# Side chains at the interface of a nanobody and a DUF218 domain

The target was a DUF218 domain from Legionellaceae: MENIILILGSYNNDHGELSHIAISRLMKGISDYKEHINSKILITGGCGDHFNRTDKPHTFYAKRFLMENKISRDDILGEVESTYTLEDALLAKEVIDKHSPEKIIIVTSDFHMSRVQFIFNSIFNNYQLQYSAATTCVSTEEYNVILSQEEKKLEAIKQKIKGYPNGIPCY

The starting binder was this nanobody, numbered sequentially along its chain: QVQLQESGGGLVQAGGSLRLSCAVSGITEIPKLAYWYRQAPGKQRELVAIITRRYTIYYADSAKGRFTISRDNTKNTVYLQMDNLKPEDTAVYYCNARLSSGSYWGQGTQVTVSS

This is the structural model for those sequences.
Amino acid sequence: MENIILILGSYNNDHGELSHIAISRLMKGISDYKEHINSKILITGGCGDHFNRTDKPHTFYAKRFLMENKISRDDILGEVESTYTLEDALLAKEVIDKHSPEKIIIVTSDFHMSRVQFIFNSIFNNYQLQYSAATTCVSTEEYNVILSQEEKKLEAIKQKIKGYPNGIPCY
Amino acid sequence: QVQLQESGGGLVQAGGSLRLSCAVSGITEIPKLAYWYRQAPGKQRELVAIITRRYTIYYADSAKGRFTISRDNTKNTVYLQMDNLKPEDTAVYYCNARLSSGSYWGQGTQVTVSS
């Protein structure tokens, strides 16, 4: 295969309904898949109190969405049950290394892109990477709050500081 | 019930070496990831190293070249070999194991590096 479209997981509610952010990432990934012949899709996201409190991984709901949008099951390489961005990268690398693609297209939200690039450039330094941003449609005030939180998380991962005292990963 | 037990800490002179162990018990699956963190007095807990079930490794910059993480999946034990130790490595060292059921922490082991 020439390309892997890596779609980073987001949120779903307690009924397994994908968030608007998760759907925007999945729709951007479907668009990238259609633009790149000989592509396969890899999706991330397991279970965790901060994004998916159901007993099925986020990837279960994401995969269902992809198939409902006419992506063949044969073009979905697998599911990575990660709980934060550093895990996304490390666990996805184990799957991707088995396929040796020419290029990896990493799909995430516009607000998340700086932290994703920092992490993935470091871990996937042996691959050709392309970053694909899904547009986040929220108010300017809400977007600025999201960006401020991302800047704090980016600084923490640059300094290797664990984010919360109760053991929740910081990235 | 999942339990993690760190061992191998202690007092060592600068330039010395220690090997930390983390025995993981009460599990039905090999942990997806294992971590070493450390927390120095008055500081936030910081990542030292990560090793996946399939031996992919990530080191924090402070650990590169001096520390080696490894694991034995048959014994469900994770190791941290620490060489050329410096006083700034003084901290409580914690292991963490990521399973499908969640994340689990050990109680920590003290490492003290004297000048």
């Amino acid at each position: 295969m020439e390309n892997i479209i890596l779609i980073l997981g987001s949120y779903n509610n307690d009924h397994g309904e994908l968030s608007h952010i998760a759907i925007s990432r999945l729709m951007k990934g479907i668009s990238d898949y259609k633009e790149h012949i000989n592509s396969k899709i890899l999706i991330t996201g397991g279970c965790g109190d901060h994004f998916n409190r159901t007993d099925k991984p986020h990837t279960f709901y994401a995969k269902r969405f992809l198939m409902e949008n006419k992506i063949s099951r044969d073009d979905i390489l697998g599911e990575v049950e990660s709980t934060y961005t550093l895990e996304d990268a490390l666990l996805a690398k184990e799957v991707i290394d088995k396929h040796s693609p020419e290029k990896i297209i990493i799909v995430t939200s516009d607000f998340h892109m700086s932290r994703v690039q920092f992490i993935f450039n470091s871990i996937f330094n042996n691959y050709q990477l392309q970053y694909s941003a899904a547009t986040t449609c929220v108010s300017t005030e809400e977007y600025n709050v999201i960006l401020s939180q991302e800047e704090k998380k980016l600084e923490a991962i640059k300094q290797k500081i664990k984010g919360y005292p109760n053991g929740i990963p910081c990235y | 019930q999942v339990q993690l037990q760190e061992s191998g800490g202690g007092l060592v002179q600068a330039g010395g070496s220690l090997r930390l162990s983390c025995a993981v018990s009460g599990i039905t699956e090999i942990p997806k990831l294992a971590y070493w963190y450390r927390q120095a007095p008055g500081k936030q807990r910081e990542l030292v190293a990560i090793i996946t079930r399939r031996y992919t490794i990530y080191y924090a910059d402070s650990a590169k070249g001096r520390f080696t993480i490894s694991r034995d999946n048959t014994k469900n034990t994770v190791y941290l070999q620490m060489d050329n130790l410096k006083p700034e490595d003084t901290a409580v060292y914690y292991c963490n194991a990521r399973l499908s059921s969640g994340s689990y922490w050990g109680q920590g082991t003290q490492v003290t590096v004297s000048s």

All structures and changes in binding described here were predicted by computation, and none was measured.

## CDR2 and the target's Leu90 and Glu94

The first trial made T52K/Y58W in the binder's CDR2. Thr52 had hydrogen-bonded to the target's Glu94, and Tyr58 had rested against its Leu90. The variant ranked lower than the starting design, which remained the parent. It could not be placed reliably on the target. Both new side chains were larger, so crowding was a possible cause, but neither could be singled out.

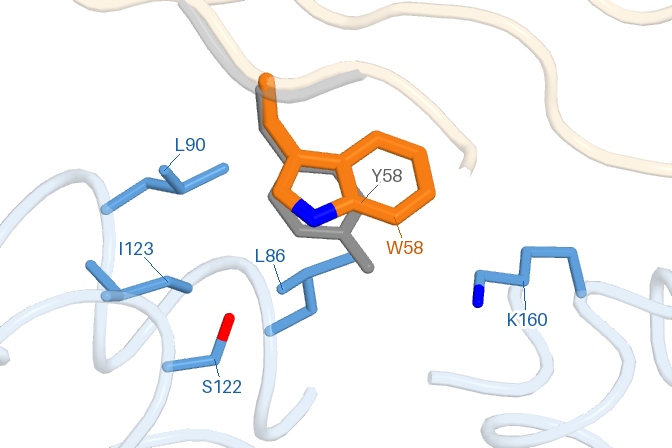
Y58W, with the variant laid onto the parent's pose, showing the old side chain in gray, the new one in orange and target residues including Leu86, Leu90 and Ile123 in blue. In every panel, a dashed line is a polar contact in that particular model; the description keeps to bonds found in a majority of the models.

## CDR1 and CDR3 at the acidic patch

K32L/S100R changed Lys32 in CDR1, which had formed a salt bridge and a hydrogen bond with the target's Glu81, and Ser100 in CDR3, which had no lasting contact. Predicted affinity was higher, and this design became the parent. Arg100 now lay against Glu81 and supplied the salt bridge, while Leu32 only grazed the target's Glu81 and Leu91. The acid may have been better served from CDR3, although the two mutations were not tested apart.

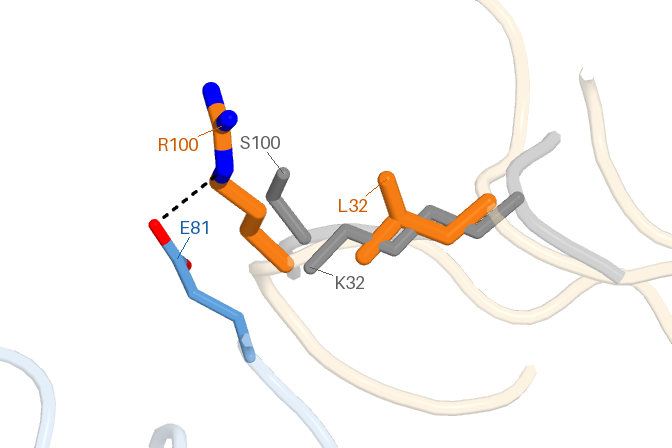
K32L/S100R beside the target's Glu81.

R98L replaced the CDR3 arginine that paired with the target's Glu87 and donated a hydrogen bond to the backbone of its Glu81. Computed binding went down sharply, and no dependable pose emerged. Leucine has neither a charge nor a side-chain donor, so it probably left both partners unsatisfied.

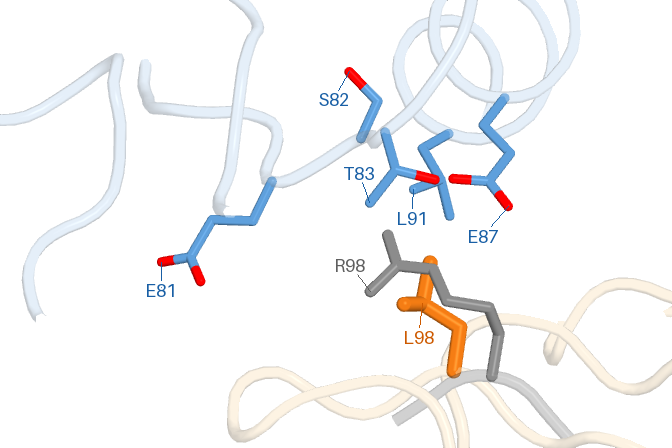
R98L among the target's Glu81, Thr83, Glu87 and Leu91.

## CDR2 along the target's helices, and nearby loops

In T56R/Y58I, the old Thr56 had only brushed the target's Leu90, Lys93 and Glu94, whereas Tyr58 in this parent sat against the target's Leu86 and Ile123. The pair came out far behind in the prediction, with its placement uncertain. Isoleucine may have covered the hydrophobic patch less well than a ring, or arginine may have been unwelcome near Lys93.

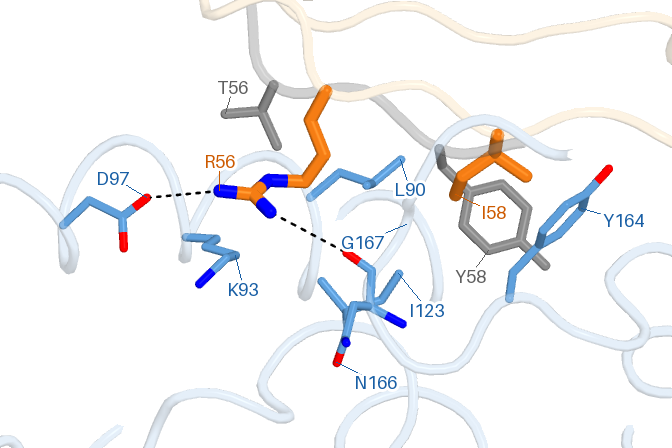
T56R/Y58I with target residues including Leu90, Lys93, Asp97 and Ile123.

T52I altered only Thr52, which touched the target's Leu90 and Glu94 and hydrogen-bonded to the latter. It ranked far lower than the parent and gave no trustworthy model of the complex. Isoleucine keeps threonine's branched shape but has an ethyl group in place of the hydroxyl, suggesting that the hydrogen bond, the small size or both mattered here.

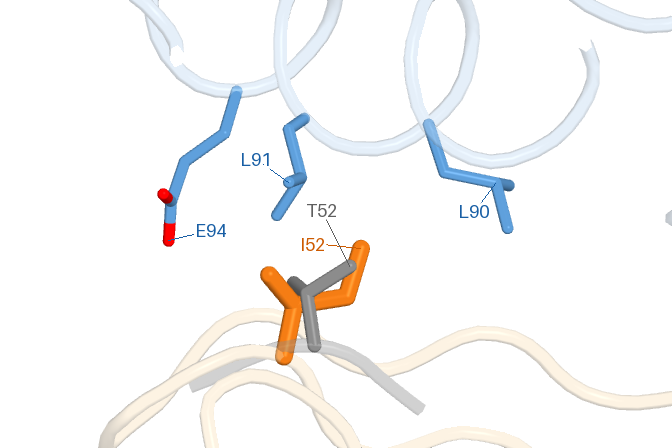
T52I next to the target's Leu90, Leu91 and Glu94.

R54L/R98K exchanged two binder arginines. Arg54 in CDR2 leaned on the target's Glu94 and bonded to it through the backbone, while lying near the like charge of the target's Lys98. The binder's Arg98 held the target's Glu81 and Glu87. Predicted affinity was much lower, and the binding geometry was unresolved. Any relief of repulsion at position 54 was apparently outweighed, perhaps by the loss of arginine's branched, hydrogen-bonding tip at position 98.

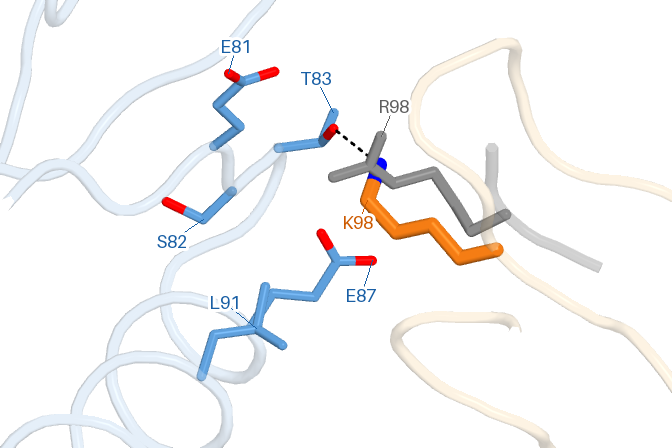
R98K near the target's Glu81, Thr83 and Glu87.

Y58F removed just the hydroxyl from the CDR2 ring lying on the target's Leu86 and Ile123. Computed binding went up by a large margin, and the mutation was carried forward. Phe58 contacted the target's Leu90 and Ile123. Burying a hydroxyl without a partner costs its interactions with water, so a plain ring probably suited this nonpolar surface better.

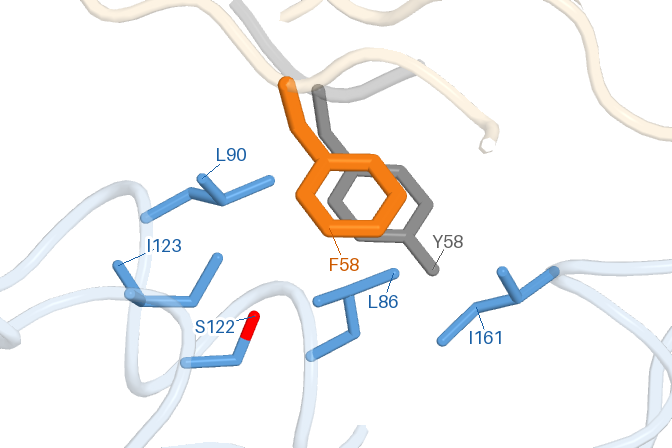
Y58F amid the target's Leu86, Leu90, Ile123 and Ile161.

L33I/R53Y changed Leu33 in CDR1, which nestled against the target's Glu87 and Leu91, and Arg53 in CDR2, which scarcely reached its Glu94. The variant fell far behind in the prediction. Ile33 kept the same neighbors and Tyr53 reached Leu91, but other contacts rearranged: the binder's Tyr35 lost its hydrogen bond to Glu87, and its Arg54 lost the backbone bond to Glu94. The altered shapes may have disturbed the surrounding fit more than a new bond from Thr56 to Glu94 could repay.

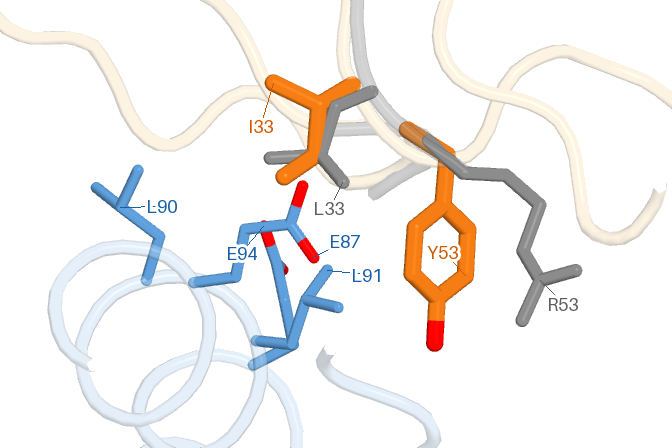
L33I/R53Y facing the target's Glu87, Leu90, Leu91 and Glu94.

F58L/R100K preserved hydrophobicity at one site and charge at the other. Phe58 had covered the target's Leu90 and Ile123, and Arg100 had paired with its Glu81. This design ranked lower. Leu58 met the target's Leu86 instead, and Lys100 made only glancing contact with Glu81, without the salt bridge. Either loss could have been responsible, since residues of the same class need not have the same reach.

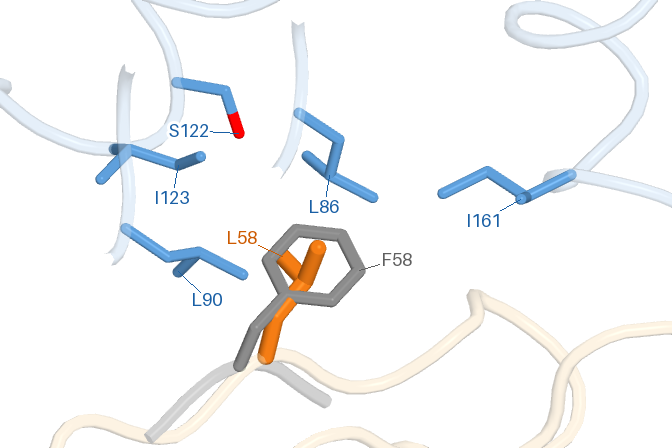
F58L with the target's Leu86, Leu90 and Ile123.

F58R put a charged side chain in place of that same ring on the target's Leu90 and Ile123. Predicted affinity was far lower. Arg58 still touched both residues, but the binder's Thr52 lost its close fit against the target's Leu90 and Glu94. A charge on this hydrophobic patch was probably costly even with the neighbors unchanged.

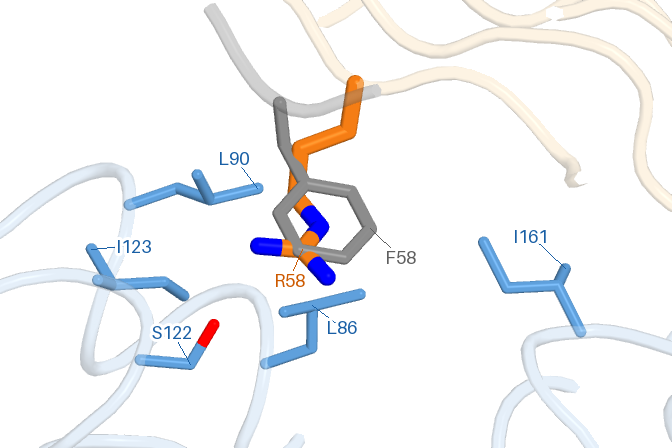
F58R against the target's Leu86, Leu90 and Ile123.

T56N swapped one small polar residue for another where CDR2 met the target's Lys93. Computed binding was essentially unchanged, and the parent was kept. The binder shifted, Asn56 skimmed the target's Leu90, Glu94 and Asp97, and Phe58 came away from the target's Ile123. Position 56 seemed to tolerate a modest polar replacement without profiting from it.

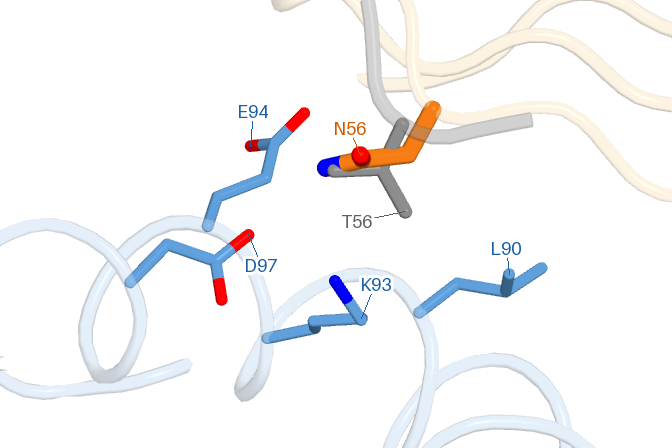
T56N near the target's Leu90, Lys93, Glu94 and Asp97.

## The three loops across the target's Glu81 to Asp97

I30P/R98K combined a change at Ile30, a CDR1 residue with no persistent target contact, with one at Arg98, the partner of the target's Glu87 and Glu81 backbone. The result ranked far below the parent. Pro30 likewise made no stable contact. Lys98 kept the salt bridge but hydrogen-bonded to the target's Thr83 instead of Glu81, and the binder's Arg100 lay less closely against Glu81. A looser hold on that residue was a plausible cause, though proline might also have strained CDR1.

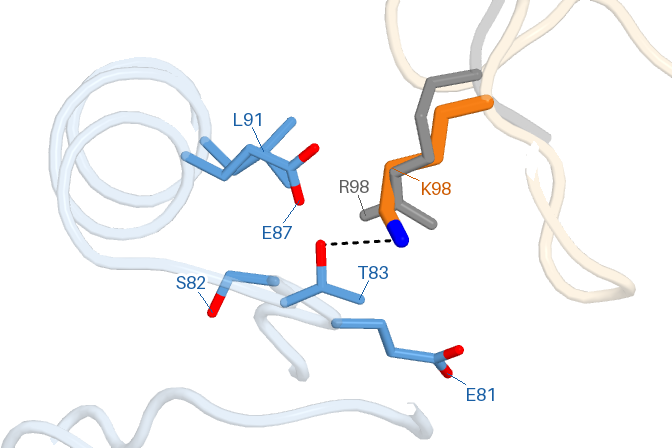
R98K beside the target's Glu81, Ser82, Thr83 and Glu87.

L32W/Y35A enlarged one CDR1 residue and trimmed another. Leu32 had hardly reached the target's Glu81 and Leu91, while Tyr35 had hydrogen-bonded to its Tyr84 and Glu87. The variant came out far ahead in the prediction and became the parent. Trp32 pressed against Glu81 and Leu91, and Ala35 had no regular partner. The pose shifted, bringing the binder's Leu33 onto the target's Leu90 and its framework Gln44 onto the target's Gly163. The broad indole ring may have filled a gap, and removing tyrosine may have let the binder settle, but their shares could not be separated.

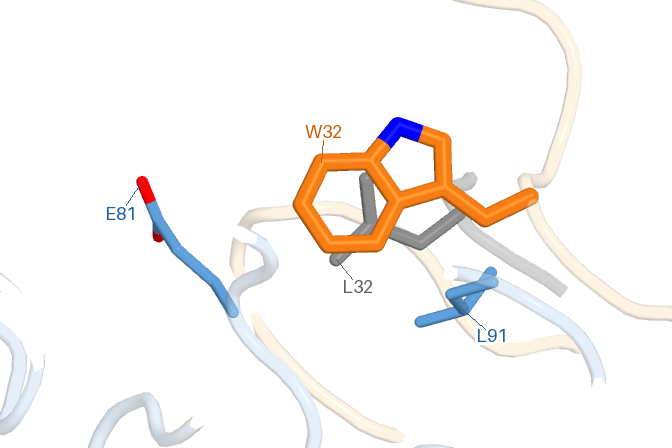
L32W by the target's Glu81 and Leu91.

T56Y placed an aromatic ring in CDR2 where threonine had rested on the target's Lys93. Computed binding dropped steeply. Tyr56 touched the target's Lys93, Glu94 and Asp97 and hydrogen-bonded to Asp97, yet the binder moved, drawing Trp32 off the target's Leu91 and Gln44 off its Gly163. The bulky residue seemed to win local contacts at the expense of the wider fit.

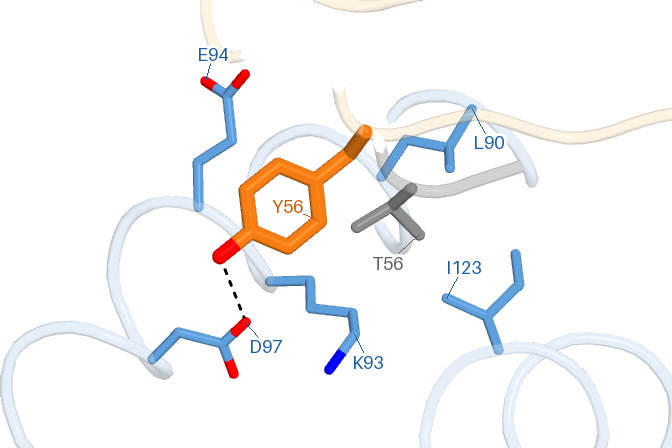
T56Y with target residues including Lys93, Glu94 and Asp97.

R98K was then tried alone, at the arginine linking the target's Glu87 and Glu81 backbone. It ranked far lower. Lys98 retained the salt bridge to Glu87 but lost the backbone hydrogen bond, and a new salt bridge from the binder's Arg53 to the target's Glu94 did not make up the difference. Positive charge was evidently insufficient. Arginine's guanidinium group probably spanned both partners in a way that neither lysine nor leucine could.

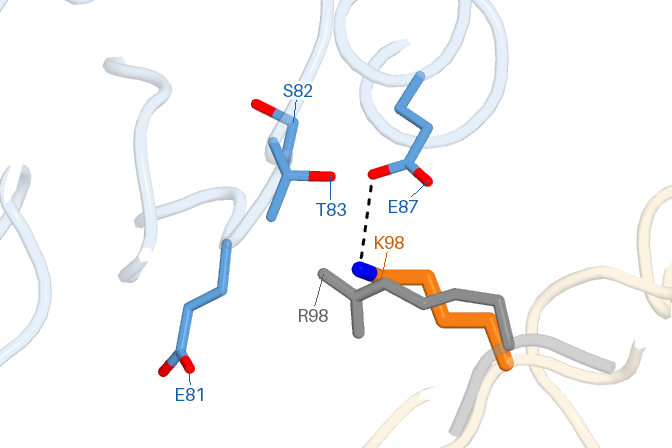
R98K among the target's Glu81, Ser82, Thr83 and Glu87.

R100F substituted a neutral ring for the CDR3 arginine paired with the target's Glu81. Predicted affinity was much lower, and the variant had no reliable position on the target. Phenylalanine cannot form a salt bridge, and with the binder's original Lys32 also gone, Glu81 was probably left without a countercharge.

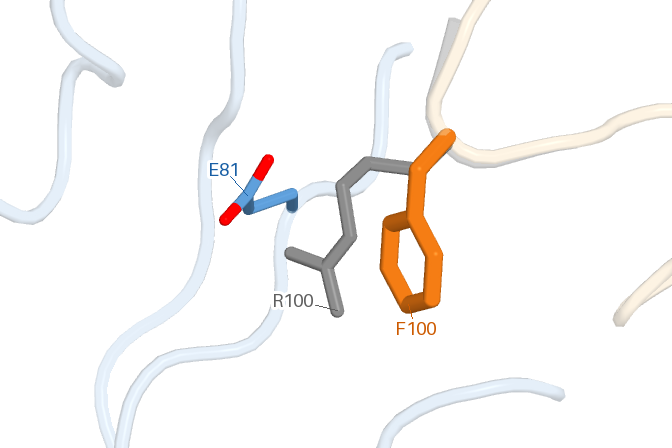
R100F near the target's Glu81, with the variant laid onto the parent's pose.

R53G/R54F replaced adjacent CDR2 arginines. Arg53 had lightly touched the target's Glu94, while Arg54 had lain against it and bonded to it through the backbone. The pair came out far behind in the prediction. Both new residues made backbone hydrogen bonds to Glu94, but the binder shifted, separating Gln44 from the target's Gly163 and Phe58 from its Ile157. The local contacts did not explain the drop; a floppier loop or less positive charge near Glu94 might have contributed.

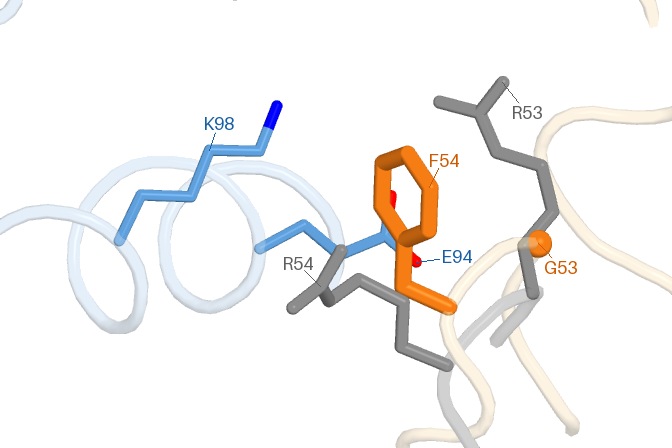
R53G/R54F alongside the target's Glu94 and Lys98.

## The whole interface

The best design carried K32W/Y35A/Y58F/S100R relative to the start. It ranked far higher than the starting nanobody, and its interface was predicted with confidence.

Its sequence was: QVQLQESGGGLVQAGGSLRLSCAVSGITEIPWLAAWYRQAPGKQRELVAIITRRYTIFYADSAKGRFTISRDNTKNTVYLQMDNLKPEDTAVYYCNARLRSGSYWGQGTQVTVSS

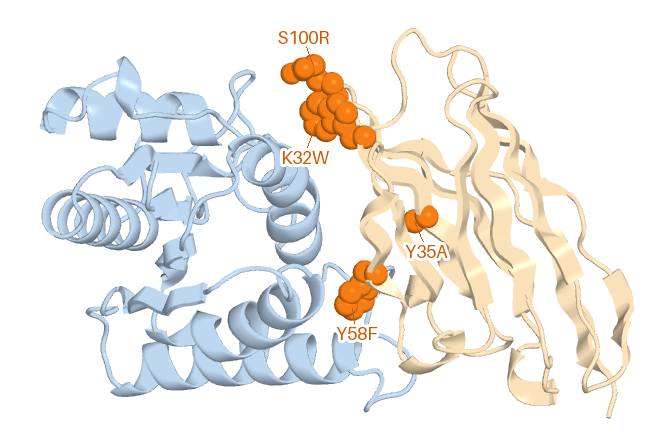
The final complex, with the target in pale blue, the binder in pale orange and the side chains that differ from the start as orange spheres.

At the target's Glu81 and Glu87, the predictions favored arginines at binder positions 98 and 100. At position 58 they favored phenylalanine, which finished against the target's hydrophobic Leu86, Ile123 and Ile157. Trp32 over the target's Glu81 and Leu91 was favored together with a small Ala35, with Leu33 lying on the adjoining helix. Opposite the target's Glu94, the preferred design kept the small hydrogen-bonding Thr52 and the backbone bond from Arg54, while position 56 did best with a compact polar residue.

The predictions argued against lysine or leucine at binder position 98, phenylalanine at 100, a hydroxyl or positive charge at 58, isoleucine at 52 and bulk at 56. Replacing Arg53 or Arg54 also fared poorly, though only paired mutations tested this. Overall, they favored side chains that matched the local chemistry while leaving the rest of the interface well seated.